Interviewer: Our target is UPF0319 protein YPTS_1566 from Yersinia pseudotuberculosis serotype IB: MTLKLTPEIDLLVVDGKNMSGSLLKGADSLELNSGMHQILFKVIKPLPTDPLVLYSSPPLIVVFNAHNTRSVAIKLPVINTLRDGHQFSKNPLYQLIGDNGHPLSVRHDVLRQDHLNNSTTLETVMAAYNVGKYNASVPAFAAIPPSPVSAVPGTTIPVAGVNTPHKTASLQGENVTEQMLQYWFLQANPETQKRFLIWAKKQPIH

The starting design is a 65-residue minibinder: SRRSELLYEVYQAKYYEQRDRARFQRAAQSGRASQKQIEAAFVKFIRSRRRYEEAERRLERYENQ

Predicted starting complex, target first:
């Protein structure tokens, strides 16, 4: 099942696993197993206001079952004014839409200040939330289970990001490796650039 | 106004460029990302940088007429 992501969705925790340092935050979609899922996310959007501001929602929890759907998308209301942002923060009304275009039945909640007592990590906050029997609590995610969406170093996205190859196709006429080398070289100070050029001249070409 | 729309487009594109750059740099420095994952993050960053540069050029052309 594919969870479709728009630019304003900032994933924080998926099924009890922290996404903050995860490579999944840059993905256009996430592959999830069938069944029950719990997502903590924020809505972050630049607003066309005067002055221009960056809107950020409170952290939002949604629980849904990925049964009988090939994809799910988060449908947000229009947020263009400070009043829109305030109203969404006060009463976050959004839907999860399946591949048939109809809303899924969900449980949802908002992480308020009282849920955030003495936590340094969102994984710990969500574990405590899931023990606490709140509206969007999932007891199975109260521990940090091994999940196909998270936590495998270096290969953590075999399920997620599978459909992000289209991003590389957008630069298909360009050598991405060469562009990355040029980028890092231009970021280096002159001393490092000089040492790199000496080193590179000595390297065999495969 | 047209100028206000162009200013917002620059602001929005700048935000996504900075975010995608940070995500790419984190991926490249983490030691936990595959080469393909780092390349995907780089591609997304470069696309957002191009959009930001394009938004700046549109604003500059408007201000120079």
């Amino acid at each position: 099942m594919t969870l479709k992501l728009t630019p304003e969705i900032d994933l924080l925790v998926v099924d009890g696993k922290n996404m903050s340092g995860s490579l999944l935050k840059g993905a256009d979609s996430l592959e999830l197993n069938s069944g029950m899922h719990q997502i903590l996310f924020k809505v972050i959007k630049p607003l066309p206001t005067d002055p221009l501001v960056l809107y950020s929602s409170p952290p939002l929890i949604v629980v849904f079952n990925a049964h009988n759907t090939r994809s799910v998308a988060i449908k947000l209301p229009v947020i263009n004014t400070l009043r829109d942002g305030h109203q969404f923060s006060k009463n976050p009304l959004y839907q999860l839409i399946g591949d048939n275009g109809h809303p899924l039945s969900v449980r949802h909640d908002v992480l308020r200040q009282d849920h955030l007592n003495n936590s340094t990590t969102l994984e710990t906050v969500m574990a405590a939330y899931n023990v606490g029997k709140y509206n969007a609590s999932v007891p199975a995610f109260a521990a940090i289970p091994p999940s196909p969406v998270s936590a495998v170093p270096g290969t953590t996205i075999p399920v997620a990001g599978v459909n992000t190859p289209h991003k590389t196709a957008s630069l298909q006429g360009e050598n991405v490796t060469e562009q990355m080398l040029q980028y890092w070289f231009l970021q280096a100070n002159p001393e490092t650039q000089k040492r790199f050029l000496i080193w590179a001249k000595k390297q065999p070409i495969h | 106004s047209r100028r206000s729309e162009l200013l917002y487009e620059v602001y929005q594109a700048k935000y996504y460029e900075q975010r995608d750059r940070a995500r790419f740099q984190r991926a490249a420095q983490s030691g936990r990302a595959s080469q393909k994952q780092i390349e995907a993050a780089f591609v997304k960053f470069i696309r957002s940088r191009r959009r930001y540069e394009e938004a700046e050029r549109r604003l500059e052309r408007y201000e120079n007429q």

How does it sit?

Designer: The binder's first helix lays Tyr8, Tyr11 and Tyr15 around target Pro46. Binder Phe24 joins Phe42 and Phe45, from the second helix, against a target helix bearing Met180, Tyr183 and Trp184. Binder Arg23 and Lys44 meet the target loop around Gly26. All structures and binding effects here are computed predictions, not laboratory measurements.

Interviewer: Does mutating the binder's arginine 23 to asparagine and arginine 32 to leucine cost any binding?

Designer: Arg23 forms a salt bridge with target Asp10 and hydrogen-bonds to target Lys25's backbone; Arg32, in the binder's loop, has no steady partner. No, predicted binding improves, and this becomes the template for further mutations. Asn23 grazes target Lys25 and Gly26, and Leu32 grazes target Leu23. Less repulsion from Lys25 may help, but neither mutation is isolated.

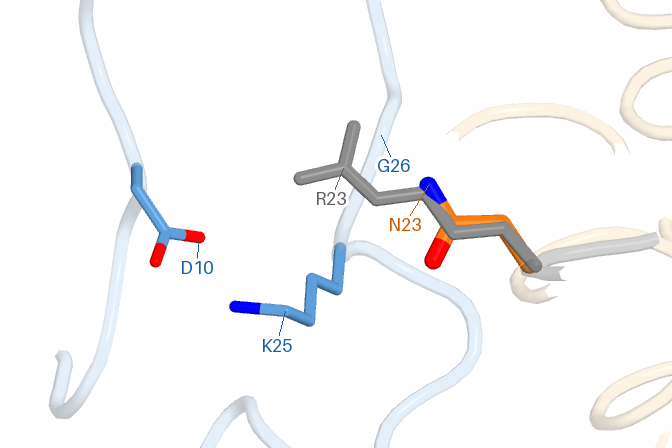
Arginine 23 to asparagine beside target Asp10, Lys25 and Gly26, with the old side chain gray, the new orange and target residues blue. Here and below, any dashes link polar atoms that lie close in one sampled model; a bond that most other predictions lack is treated as absent in the text.

Interviewer: Would phenylalanine 24 to glutamine strengthen the grip?

Designer: The ring rests against target Met180, Tyr183 and Trp184. No, modelled binding stays roughly level, so the template stands. Glutamine keeps only Trp184, but a new hydrogen bond from binder Arg21 to target Tyr183 may compensate.

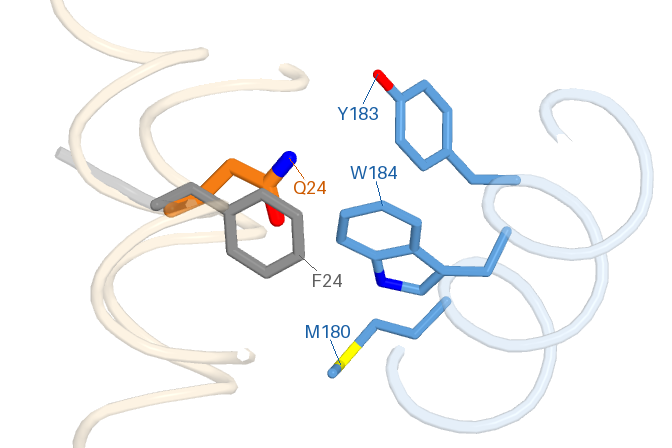
Phenylalanine 24 to glutamine beside target Met180, Tyr183 and Trp184.

Interviewer: How would phenylalanine 24 to glutamine plus lysine 36 to threonine change engagement?

Designer: Unlike Phe24, the second helix's Lys36 has no steady contact. Predicted engagement is about unchanged, and neither mutation is kept. Gln24 skims target Tyr183 and Trp184, and Thr36 skims target Pro153 and Thr155. Hydrogen bonds from binder Arg21 may again compensate.

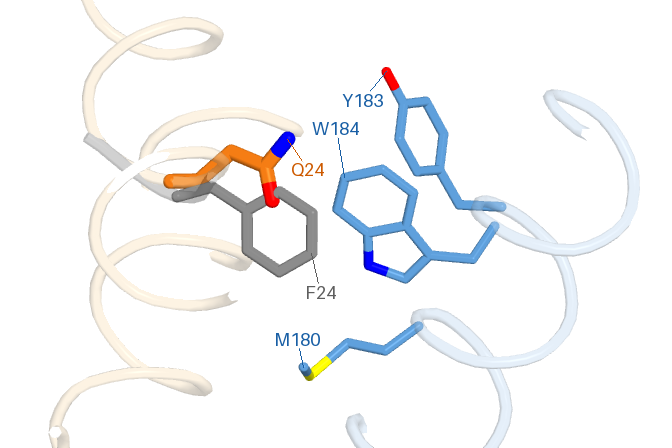
Phenylalanine 24 to glutamine near target Met180, Tyr183 and Trp184.

Interviewer: Does asparagine 23 to arginine with lysine 44 to arginine cost anything?

Designer: Asn23 grazes the target loop, where Lys44 bonds to target Gly26's backbone and pairs with target Asp28. Yes, predicted binding weakens. Arg23 regains target Asp10, but Arg44 loses the Asp28 salt bridge and approaches target Lys167, probably a poor exchange of charges.

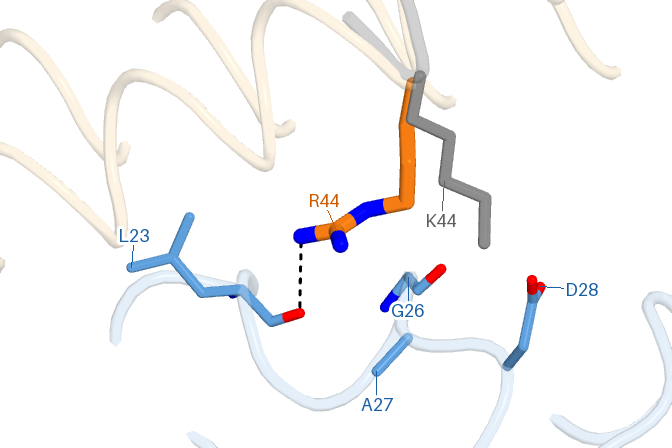
Lysine 44 to arginine beside target Leu23, Gly26, Ala27 and Asp28.

Interviewer: Would tyrosine 15 to arginine, glutamine 37 to glutamate and phenylalanine 45 to leucine tighten the grip?

Designer: Tyr15 covers target Ile44, Pro46 and Leu54, Gln37 meets target Leu23, and Phe45 meets target Tyr183. No, the predicted grip is far weaker, with no reliable placement. Putting charge on a nonpolar patch is one plausible cause.

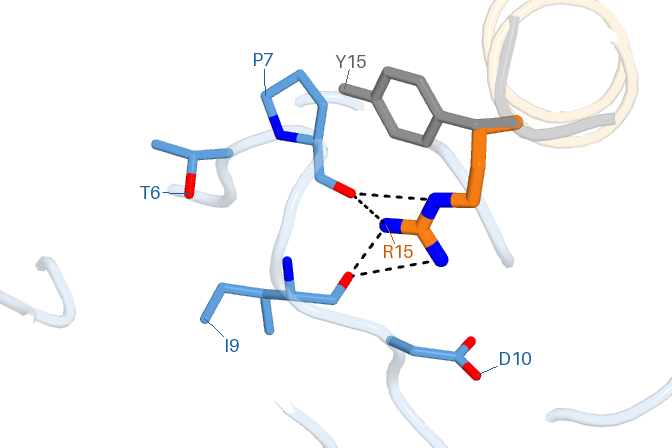
Tyrosine 15 to arginine near target Thr6, Pro7, Ile9 and Asp10, with the old binder overlaid on the new pose.

Interviewer: How would asparagine 23 to tyrosine affect engagement?

Designer: Asn23 only brushes target Lys25 and Gly26. Computed engagement stays similar, so the template remains. Tyrosine lies against target Leu23 and Gly26 and bonds to Leu23's backbone, without evident benefit.

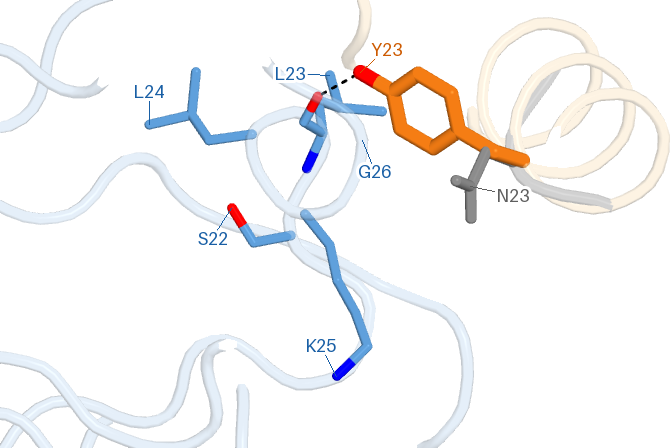
Asparagine 23 to tyrosine beside the target loop from Ser22 to Gly26.

Interviewer: Is there a cost to mutating asparagine 23 to threonine?

Designer: It replaces that same light loop contact. Yes, predicted binding falls. Threonine settles against target Leu23, which binder Ala33 leaves. Tyrosine touches Leu23 harmlessly, so that contact alone cannot explain the loss.

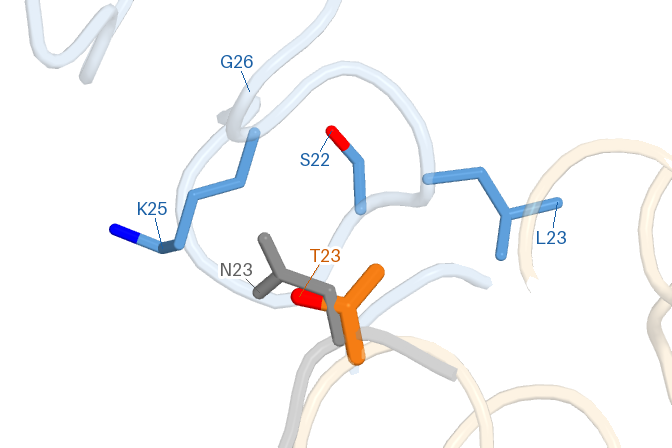
Asparagine 23 to threonine beside target Ser22, Leu23, Lys25 and Gly26.

Interviewer: Would arginine 21 to valine strengthen binding?

Designer: Arg21, on the first helix, just reaches target Tyr183. No, modelled binding weakens. Valine touches Tyr183 just as lightly, so contacts explain little; its branched side chain may suit a helix less well.

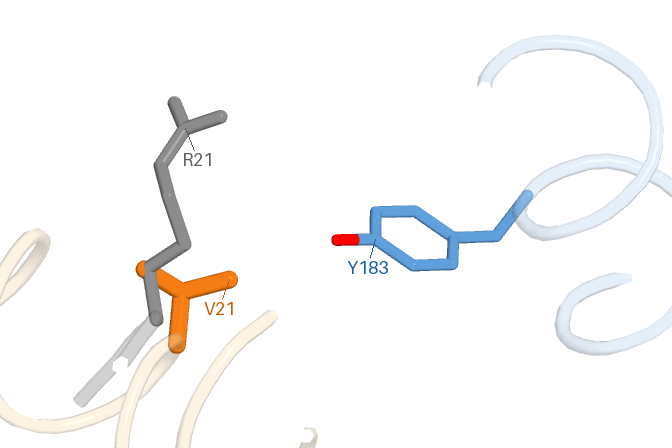
Arginine 21 to valine beside target Tyr183.

Interviewer: How would tyrosine 15 to arginine, alanine 40 to glutamate and isoleucine 46 to valine change engagement?

Designer: Tyr15 covers the target's Pro46 patch, Ala40 has no steady partner, and Ile46 grazes target Gln179. Predicted engagement drops sharply, leaving the pose uncertain. Both designs with Arg15 fare badly, suggesting the ring matters, though it never changes alone.

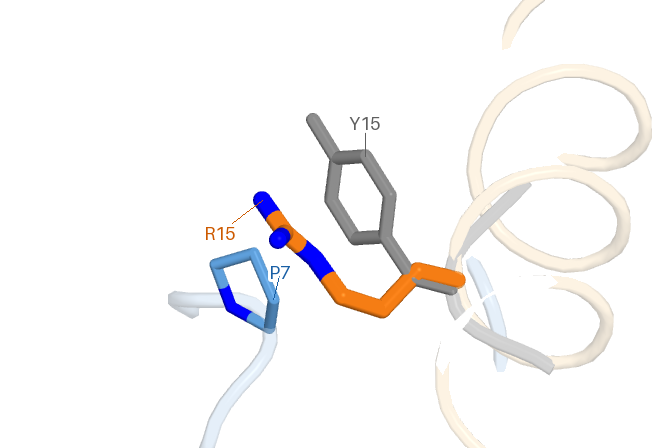
Tyrosine 15 to arginine near target Pro7, with the old binder overlaid on the new pose.

Interviewer: Do arginine 19 to valine, leucine 32 to tryptophan and arginine 50 to threonine cost us binding?

Designer: Arg19 bonds to target Pro7's backbone, while Leu32 and Arg50 brush target Leu23 and Gln179, respectively. Yes, computed binding declines. The binder shifts, Trp32 meets target Ser150, and binder Phe24 leaves target Met180. Valine cannot replace arginine's hydrogen bond, which may contribute.

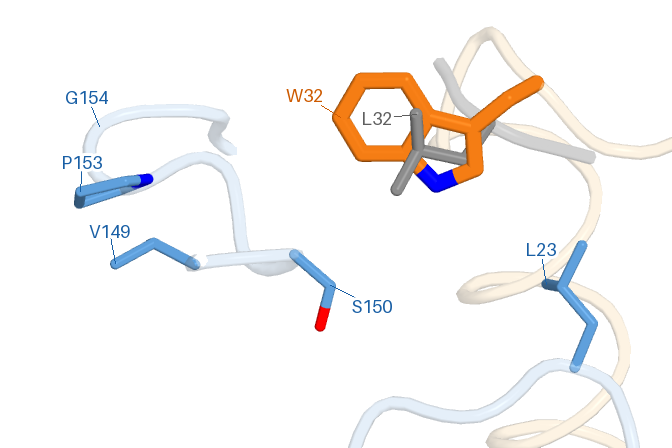
Leucine 32 to tryptophan among target Leu23, Val149, Ser150 and Pro153.

Interviewer: Would phenylalanine 24 to isoleucine with lysine 36 to threonine improve the grip?

Designer: Phe24 spans target Met180, Tyr183 and Trp184; Lys36 lacks a steady partner. No, predicted binding stays about level, and the template stands. In a shifted pose, Ile24 keeps Trp184 and Thr36 meets target Ile157. The ring appears replaceable.

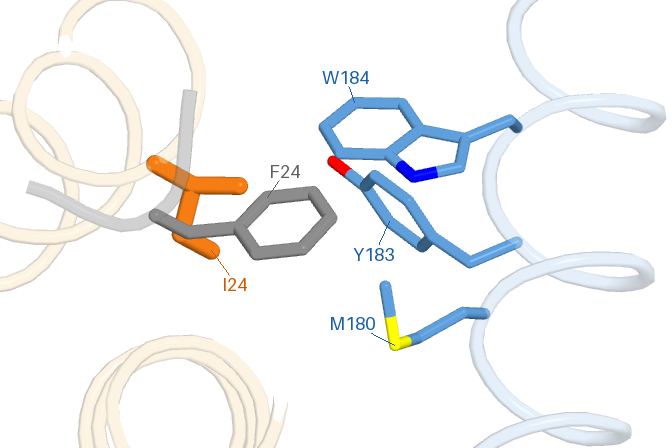
Phenylalanine 24 to isoleucine beside target Met180, Tyr183 and Trp184.

Interviewer: What would asparagine 23 to glutamate with lysine 44 to arginine do to engagement?

Designer: Both original residues touch target Gly26, and Lys44 pairs with target Asp28. Predicted engagement is much weaker, with no dependable pose. Glutamate might repel target Asp10, compounding any harm from replacing the lysine.

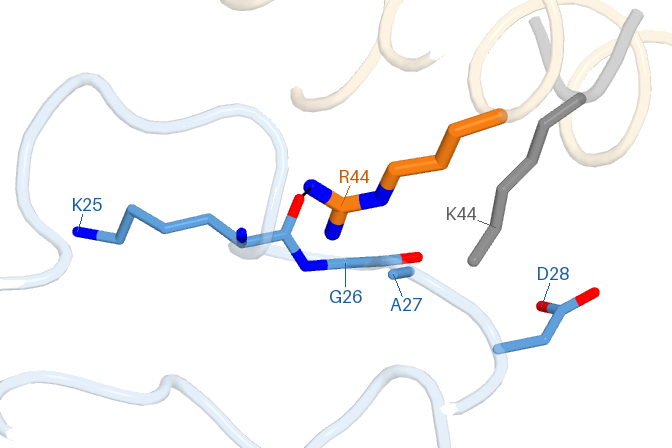
Lysine 44 to arginine beside target Lys25, Gly26, Ala27 and Asp28.

Interviewer: Does tyrosine 8 to phenylalanine cost anything?

Designer: Tyr8 bonds to target Pro46's backbone and nestles against target Pro46, Leu47, Pro48 and Leu52. No, predicted binding gains slightly, making this the template. Phenylalanine keeps the packing without the bond, so the hydroxyl may not repay the cost of shedding water there.

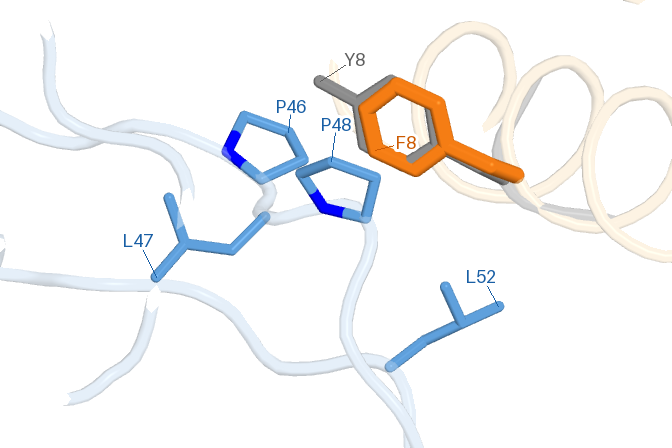
Tyrosine 8 to phenylalanine beside target Pro46, Leu47, Pro48 and Leu52.

Interviewer: Would arginine 19 to isoleucine and valine 43 to histidine strengthen the hold?

Designer: Arg19 bonds to target Pro7, and Val43, on the second helix, contacts target Leu171. No, the modelled hold weakens. The pose shifts, neither replacement finds a steady partner, and binder Tyr15 leaves target Ile44. Any of these losses could matter.

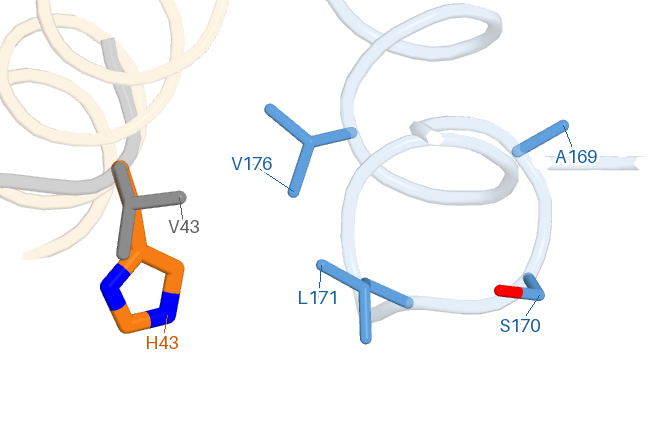
Valine 43 to histidine near target Ala169, Ser170, Leu171 and Val176.

Interviewer: How would arginine 26 to tyrosine, leucine 32 to tryptophan and valine 43 to tyrosine alter engagement?

Designer: Arg26, on the first helix, bonds to target Ser20's backbone, Leu32 now has no steady contact, and Val43 meets target Leu171. Predicted engagement falls steeply. Tyr26 lies along target Gly21 to Leu23, Trp32 reaches target Val149, and Tyr43 covers target Leu171 and Val176. These contacts don't explain the drop, though binder Tyr15 again loses target Ile44.

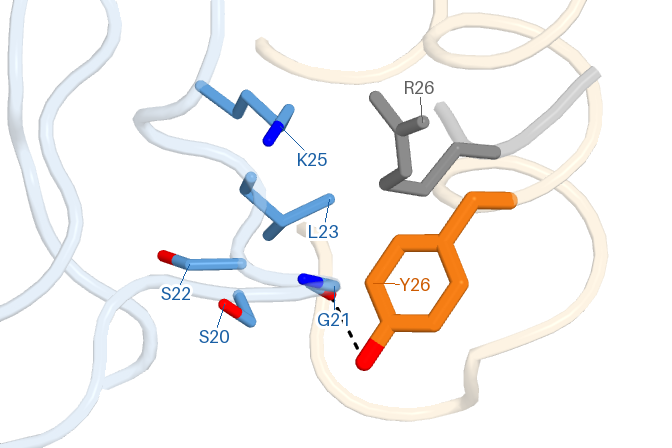
Arginine 26 to tyrosine beside target Ser20, Gly21, Ser22 and Leu23.

Interviewer: Do we lose binding with leucine 32 to phenylalanine, phenylalanine 42 to threonine and isoleucine 46 to methionine?

Designer: Leu32 lacks a steady partner, Phe42 presses against target Gln179, Met180 and Tyr183, and Ile46 meets target Leu171. Yes, predicted binding is far weaker, and placement is unreliable. Small, polar threonine probably cannot replace the ring, although the other mutations may contribute.

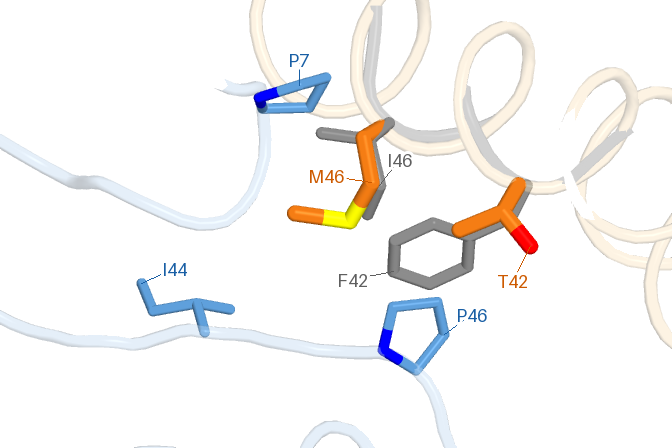
Phenylalanine 42 to threonine and isoleucine 46 to methionine near target Pro7, Ile44 and Pro46, with the old binder overlaid on the new pose.

Interviewer: Would serine 4 to alanine, tyrosine 11 to phenylalanine and isoleucine 38 to valine strengthen the grip?

Designer: Ser4 has no steady contact, and Ile38 grazes target Met180. Tyr11 rests on target Pro46, Leu52 and Val53 and bonds to target Leu54's backbone. Yes, predicted binding improves slightly, and all three enter the template. Phe11 keeps the packing without the bond, while Ala4 and Val38 behave like their predecessors. Another hydroxyl seems dispensable, but the credit cannot be divided.

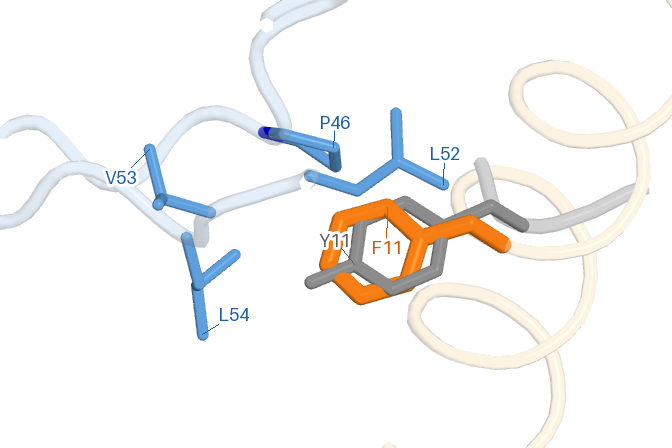
Tyrosine 11 to phenylalanine beside target Pro46, Leu52, Val53 and Leu54.

Interviewer: How would asparagine 23 to arginine with valine 43 to alanine change engagement?

Designer: Asn23 now rests on target Gly26, and Val43 on target Leu171 and Val176. Computed engagement is essentially unchanged, so neither is kept. Arg23 recovers the salt bridge to target Asp10, while Ala43 meets target Gln172 instead; gain and loss may cancel.

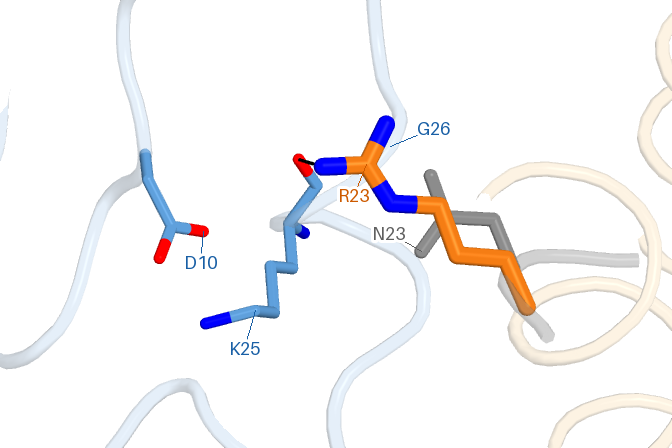
Asparagine 23 to arginine beside target Asp10, Lys25 and Gly26.

Interviewer: Which design comes out best?

Designer: The one carrying Ala4, Phe8, Phe11, Asn23, Leu32 and Val38: SRRAELLFEVFQAKYYEQRDRANFQRAAQSGLASQKQVEAAFVKFIRSRRRYEEAERRLERYENQ

It is predicted to bind far better than the start, with moderate confidence in its interface.

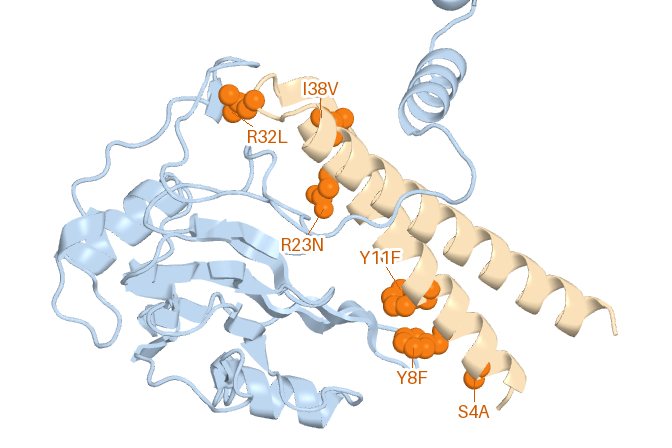
The final complex, with the target pale blue, the binder pale orange and side chains that differ from the start as orange spheres.

Interviewer: What does this target want from a binder?

Designer: The predictions favor aromatic rings at binder positions 8, 11 and 15 around target Pro46, with no hydroxyl needed at 8 or 11. They favor keeping binder Phe42, Val43 and Phe45 against the target's helical patch, Arg19 bonded to target Pro7, and Lys44 paired with target Asp28, although that evidence comes from combined mutations. Binder position 24 tolerates glutamine or isoleucine, and position 23 accepts asparagine or tyrosine.

They disfavor binder Val21 and Thr23, each a single change. Less certainly, they argue against arginine at 15 or 44, glutamate at 23, and loading positions 26, 32 and 43 with large rings together.